Designing a minibinder for a universal stress protein

The binder covers a broad surface on a universal stress protein from Cytophagales: one face of a helix bearing tyrosine and leucine side chains, an adjoining strand with hydrophobic neighbours, and a loop carrying both positive and negative charges.

Target sequence: MSSQKTLVFPFSIENSYFESYAWAVELALRINARLLLFTTASSADVSQQVYHSLLAAHGYYLQHHPASAQRDLSAFREPLIASGDMVVELISFLRTHPTDVLILDASFTSRHAVKIQQIVRESAGAIVLPADGPEIPAATTDHFYDLLRRARLYKLPNNFFSSLARDRSAFNYLRKFFQQKAG

Starting binder, 70 residues: MSDDELGDKYNRGLTKEDRRRFRAIMRAQYLYVRQGGGDPEKFNRFLERLLSMSLSELEKLFKEMERRSQ

Structure prediction before any mutation:
Amino acid sequence: MSSQKTLVFPFSIENSYFESYAWAVELALRINARLLLFTTASSADVSQQVYHSLLAAHGYYLQHHPASAQRDLSAFREPLIASGDMVVELISFLRTHPTDVLILDASFTSRHAVKIQQIVRESAGAIVLPADGPEIPAATTDHFYDLLRRARLYKLPNNFFSSLARDRSAFNYLRKFFQQKAG
Amino acid sequence: MSDDELGDKYNRGLTKEDRRRFRAIMRAQYLYVRQGGGDPEKFNRFLERLLSMSLSELEKLFKEMERRSQ
């Protein structure tokens, strides 16, 4: 039995992140991982907006995953809010807090494309969620989680993101690759 | 570092009371859905209500909700 994995999900309230948030939370619950929610805010007022937005995002998750609400309350954590530039603060965080997997949505990889390889280098692995986002039925969501669980996420290569960022359908290739990862 | 220690470091100007409010509202949302309150319109009204409540009111509410779920 490996030790508990640490997942980091950077988000911005300026983007549509609710589906990616719900996916990250569900993955963390299914693999019994520690999920850290990372963002930045320019002021205390923006930090309040982060809290309110995240409460709405969590409500969205509960509405779409009501079976998960029958589980332990301890699965969820408050956001980590830094005061500087997202890329600078995220890299600083990753360098001082070992991270097994970064979960990056398409808006993040698009917004920070120039720095994405530098960011990914700071974790043992990373997952990039598809740009068309999941309006995914619960059964399909379970399928993605099962694929990721079987792929042993901690072995994903750091250059993995470069391939995914260029190809919106690359998530399907990833799923197939994980199913064949026995070699 | 514990989640509490990380939260103390990465809070960008929020008070400990703000953070306690957040956790209380999260717990109330969870209990609401667990008790069969998954209707989206009723859920959204419940969230709006929670956002207007004091920390003391929230703590009383979730204790009552926990009692009902026993």
């Amino acid at each position: 039995m490996s030790s508990q994995k640490t997942l980091v999900f950077p988000f911005s309230i300026e983007n549509s992140y609710f589906e990616s948030y719900a996916w990250a939370v569900e993955l963390a619950l299914r693999i019994n991982a520690r999920l850290l929610l990372f963002t930045t805010a320019s002021s205390a007022d923006v930090s309040q907006q982060v809290y309110h937005s995240l409460l709405a995002a969590h409500g969205y998750y509960l509405q779409h995953h009501p079976a998960s609400a029958q589980r332990d309350l301890s699965a969820f954590r408050e956001p980590l809010i830094a005061s500087g530039d997202m890329v600078v603060e995220l890299i600083s965080f990753l360098r001082t807090h070992p991270t097994d997997v970064l979960i990056l949505d398409a808006s993040f990889t698009s917004r920070h494309a120039v720095k994405i390889q530098q960011i990914v280098r700071e974790s043992a692995g990373a997952i990039v969620l598809p740009a068309d986002g999941p309006e995914i039925p619960a059964a399909t969501t379970d399928h993605f989680y099962d694929l990721l669980r079987r792929a042993r996420l901690y072995k994903l290569p750091n250059n993995f993101f470069s391939s995914l960022a260029r190809d919106r359908s690359a998530f399907n290739y990833l799923r197939k690759f994980f199913q064949q990862k026995a070699g | 570092m514990s989640d509490d220690e990380l939260g103390d470091k990465y809070n960008r100007g929020l008070t400990k009371e703000d953070r306690r409010r957040f956790r209380a509202i999260m717990r109330a949302q969870y209990l609401y859905v667990r008790q069969g309150g998954g209707d989206p319109e009723k859920f959204n009204r419940f969230l709006e209500r929670l956002l207007s409540m004091s920390l003391s009111e929230l703590e009383k509410l979730f204790k009552e909700m926990e009692r009902r779920s026993q």

All structures and outcomes described here are computed predictions, and none has been measured. Each trial mutates the template, meaning the best design so far, and only improvements are carried forward.

Trial 1 makes L47Y in binder helix 3, where the leucine rests against target L55. In the prediction, L47Y appears to have no effect on binding. The tyrosine keeps that contact and hydrogen-bonds to the backbone of target H52, but binder Q29 loses its bond to the backbone of target L55, so the changes may cancel.

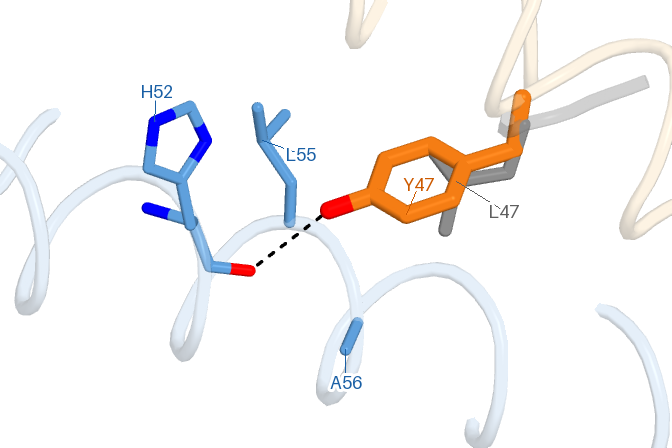
L47Y near target H52, L55 and A56, with the old side chain gray, the new one orange and target residues blue. In every panel, a dashed line is a polar contact in that particular model; the text follows the consensus of the predictions, so the two can differ.

Trial 2 makes R23S in helix 2, replacing an arginine that forms a salt bridge with target E78. In summary, the change is predicted to be neutral. Serine finds no lasting contact, suggesting that the bridge is dispensable, perhaps because binder R19 also pairs with that glutamate.

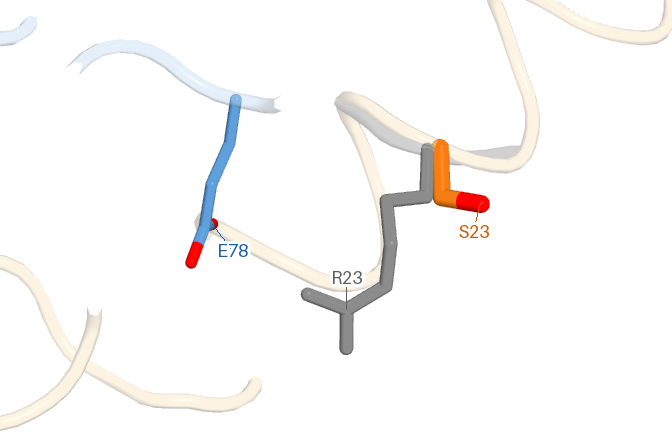
R23S beside target E78.

Trial 3 replaces the same partner of target E78 with glutamine, R23Q. The predicted binding outlook is neutral. Glutamine only grazes the glutamate, further evidence that this position needs no positive charge.

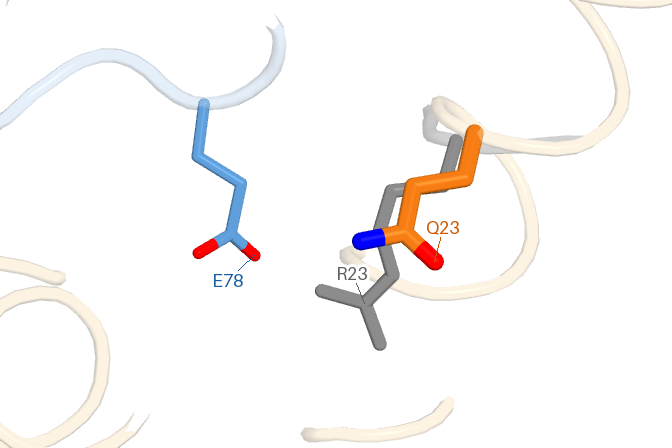
R23Q beside target E78.

Trial 4 makes R27D in helix 2, where the arginine just brushes target L73. With R27D in place, the binder is predicted to outbind the template, and it becomes the new one. Aspartate has no steady contact, although binder Y10 now meets target H97 and binder L47 meets target A56. Its own contacts do not explain the gain, but negative charge may better suit a target loop containing R71 and R77.

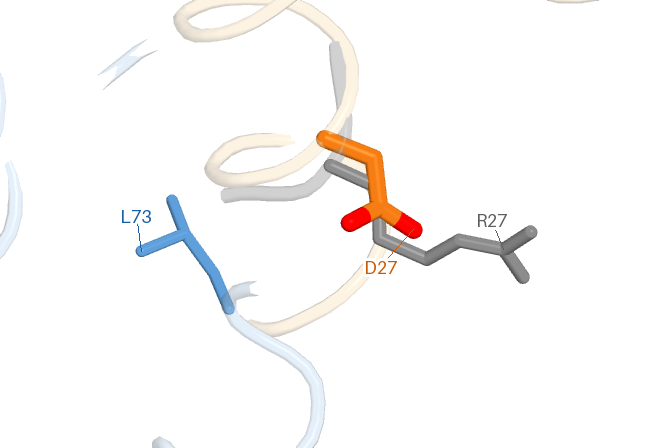
R27D beside target L73.

Trial 5 makes Y30T in helix 2. The tyrosine lies against target A69 and L73 and hydrogen-bonds to the alanine's backbone. The expected effect on affinity is beneficial, and Y30T is kept. Threonine touches only target A69, which binder R34 now reaches too. A smaller side chain may let the helix settle more comfortably here.

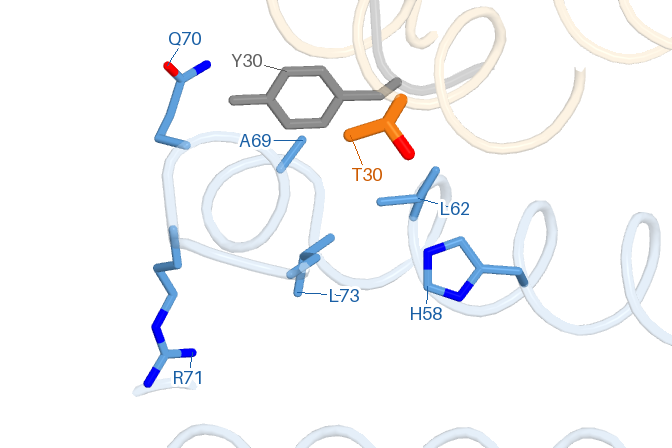
Y30T among target H58, L62, A69 and L73.

Trial 6 makes M26F in helix 2, where methionine sits against target L55 and H58. In the model, M26F appears to impair binding. The ring keeps target H58 and reaches F76 but leaves L55, and binder R23 loses its salt bridge. Since losing that bridge is tolerated in earlier trials, the likelier cause is that a rigid ring fits less well than flexible methionine.

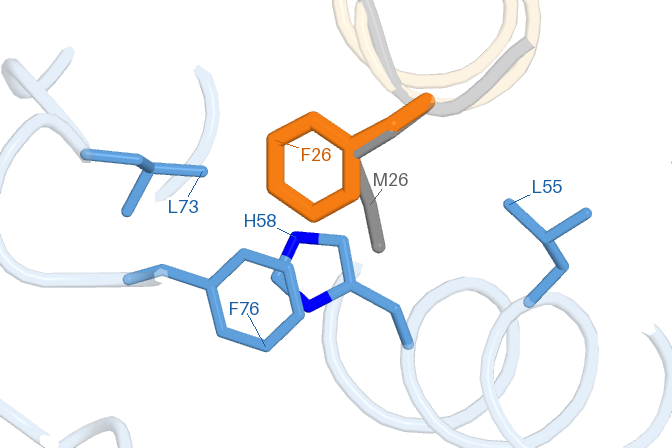
M26F among target L55, H58, L73 and F76.

Trial 7 makes F22R in helix 2, replacing a ring nestled among target Y51, L54, L55, E78 and P79. The prediction amounts to a setback. Arginine hydrogen-bonds to target Q48 and, through its backbone, to Y51, but keeps only the tyrosine among the old packing partners. Binder D3 also lets go of target R77. Polar bonds probably cannot repay the cost of vacating a largely hydrophobic pocket.

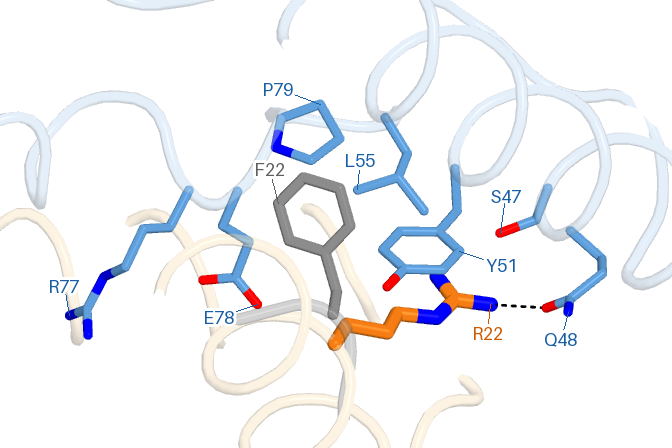
F22R among target Q48, Y51, L55, E78 and P79.

Trial 8 combines D3F and K9E in helix 1. The aspartate forms salt bridges with target R34 and R77, while the lysine has no regular partner. The predicted outlook for binding is negative. Phenylalanine lies against both arginines and target L36 and A75, and the glutamate only skims target H97. Lost charge pairing is a plausible cause, though the two mutations are not tested apart.

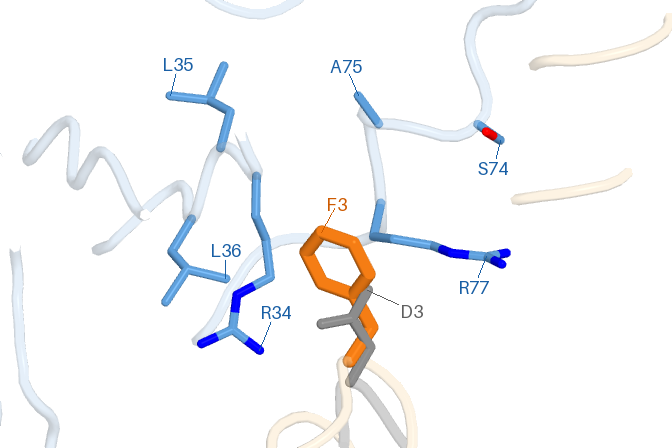
D3F near target R34, L36, A75 and R77.

Trial 9 combines Y10V and L14Q in the loop after helix 1. The tyrosine covers target F38, L80, A82, F93 and H97 and shares a backbone hydrogen bond with I81; the leucine meets target S47, Q48 and Y51. With both in place, the binder is predicted to underperform the template. Valine loses target F38, H97 and the backbone bond, while glutamine hydrogen-bonds to target Y51 and touches I81. Thinner hydrophobic packing at either position could be responsible.

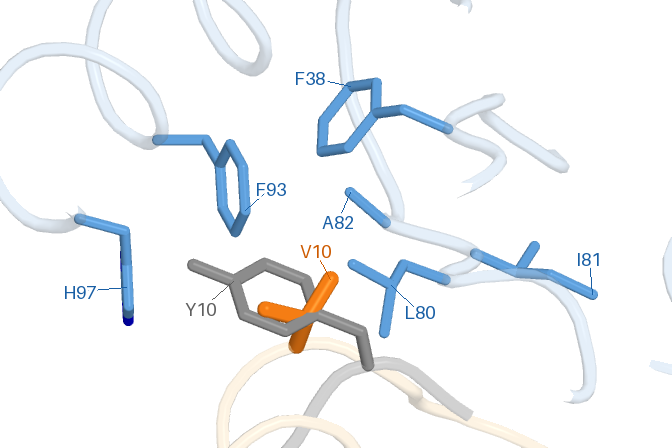
Y10V among target F38, L80, I81, A82, F93 and H97.

Trial 10 pairs Y10R, at that same hydrophobic patch, with R34W in helix 2. Binder R34 contacts target A69 and Q70 and hydrogen-bonds to the alanine's backbone. The computed effect on affinity is strongly detrimental. The new arginine keeps only target L80, and neither it nor binder N11 retains its backbone pairing with target I81. Tryptophan preserves the packing but not the hydrogen bond. A charge on the hydrophobic patch probably unsettles the loop, although R34W may share the blame.

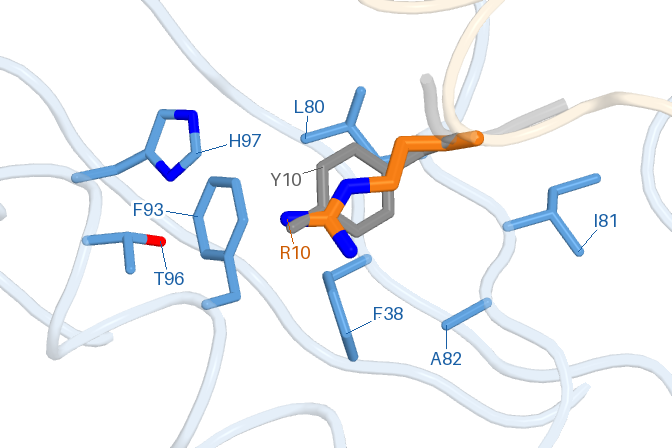
Y10R near target F38, L80, I81, F93 and H97.

Trial 11 changes the same tyrosine alone, Y10H. The mutation appears to leave modelled binding unchanged. Histidine contacts target L80, I81 and F93 and preserves the backbone bond, suggesting that a smaller ring is enough to hold the loop against the strand.

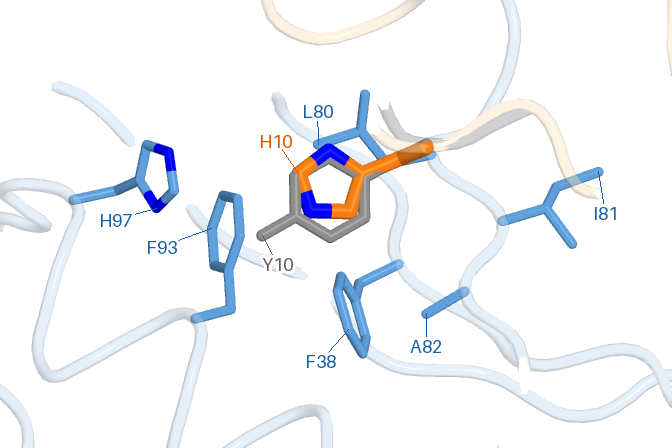
Y10H among target F38, L80, I81, A82, F93 and H97.

Trial 12 makes P40Y in helix 3, where proline lightly touches target Q63. On balance, the predicted change is neutral. Tyrosine lies more fully against the glutamine, but covering this polar side chain probably earns little.

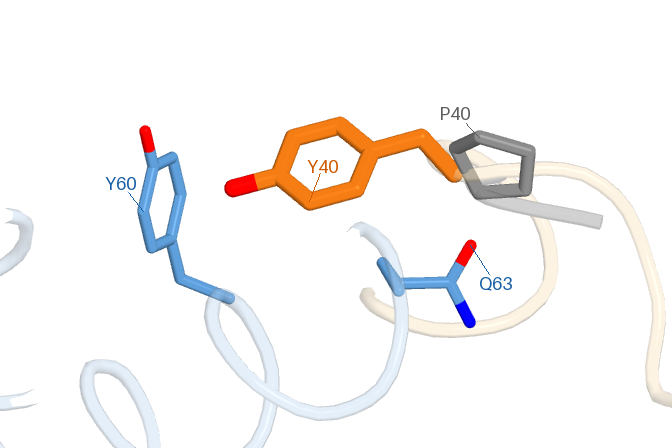
P40Y near target Y60 and Q63.

Trial 13 combines G38R, in the loop before helix 3, with F43A in that helix. The glycine has no steady contact, and the phenylalanine rests on target G59 and Q63. The predicted binding outlook is positive, and both mutations join the template. Arginine reaches target P66, alanine keeps target Q63, and the backbone of binder G37 gains a hydrogen bond to that glutamine. Removing bulk may let the loop approach as the arginine extends its reach, but neither mutation can be credited alone.

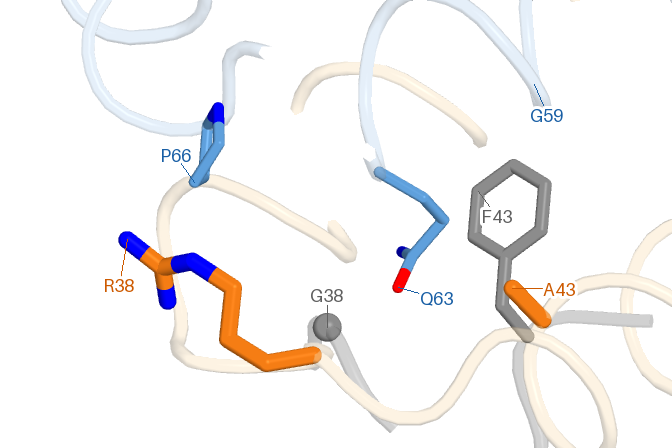
F43A and G38R near target G59, Q63 and P66.

Trial 14 makes D4R in helix 1, where the aspartate forms a salt bridge with target R77. No effect on affinity is expected. Arginine makes no lasting contact, and the loss may be tolerated because binder D3 still pairs with target R77.

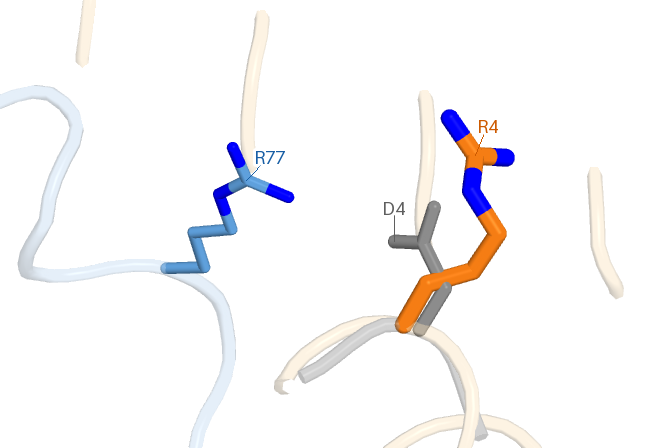
D4R beside target R77.

Trial 15 combines L6T in helix 1 with L51S in helix 3. The first leucine fits against target L36, L80 and H97, the second against target H52. With these in place, the binder is predicted to fall short of the template. Threonine loses steady contact and serine scarcely reaches its histidine. Binder M1 and D3 lose their bonds to target R34, although binder D27 gains a salt bridge to target R77. Helix 1 seems to lose a hydrophobic anchor, but L51S may also contribute.

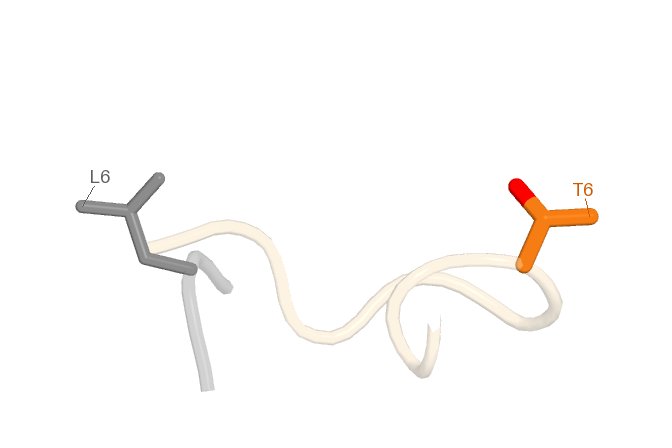
L6T with the old binder laid onto the new pose, and no target residue close enough to draw.

Trial 16 makes R12L in the loop after helix 1. The arginine touches target A41, S43, I81 and S83, hydrogen-bonds to the backbones of A41 and S42, and uses its own backbone to bond with target S47 and I81. R12L appears to make no difference to predicted binding. Leucine keeps most of the packing and the bond to target S47. The other bonds disappear, as do those from binder N11 to target I81 and binder D18 to target Q48, so packing may be what matters most here.

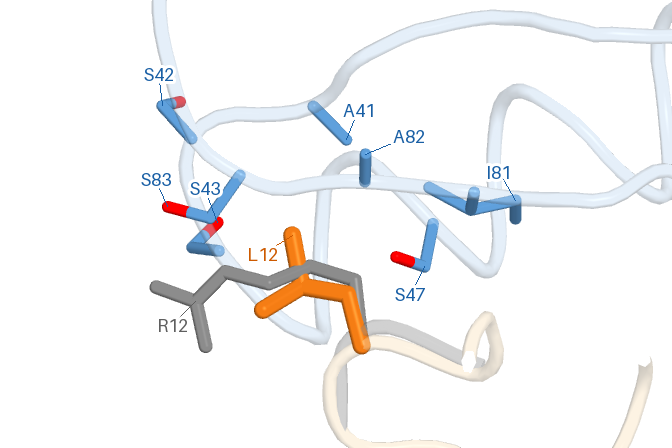
R12L among target A41, S42, S47, I81 and S83.

The best design is the template from trial 13, carrying R27D, Y30T, G38R and F43A. It is predicted to bind far better than the starting binder, and its interface is modelled with confidence.

Final sequence: MSDDELGDKYNRGLTKEDRRRFRAIMDAQTLYVRQGGRDPEKANRFLERLLSMSLSELEKLFKEMERRSQ

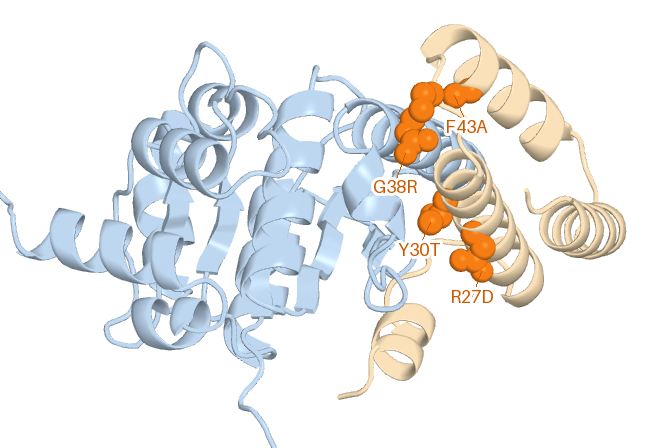
The final complex, with the target pale blue, the binder pale orange and side chains that differ from the start as orange spheres.

Against this target, the predictions favor a hydrophobic centre: an aromatic ring at binder position 22 among target Y51, L54 and L55, and flexible methionine at 26 against target L55 and H58. Along the target strand around L80, they favor tyrosine or histidine at binder position 10, with its backbone paired to target I81. Paired mutations suggest, less firmly, keeping binder leucines 6, 14 and 51, and an acid at position 3 facing target R34 and R77.

Toward the edge, the predictions favor aspartate at binder position 27, compact threonine at 30, and arginine at 38 together with alanine at 43. Positions 4, 12, 23, 40 and 47 tolerate the replacements tried without benefit. The predictions weigh against arginine at 22, a rigid ring at 26 and probably arginine or valine at 10, and more generally against giving up hydrophobic packing to gain a hydrogen bond.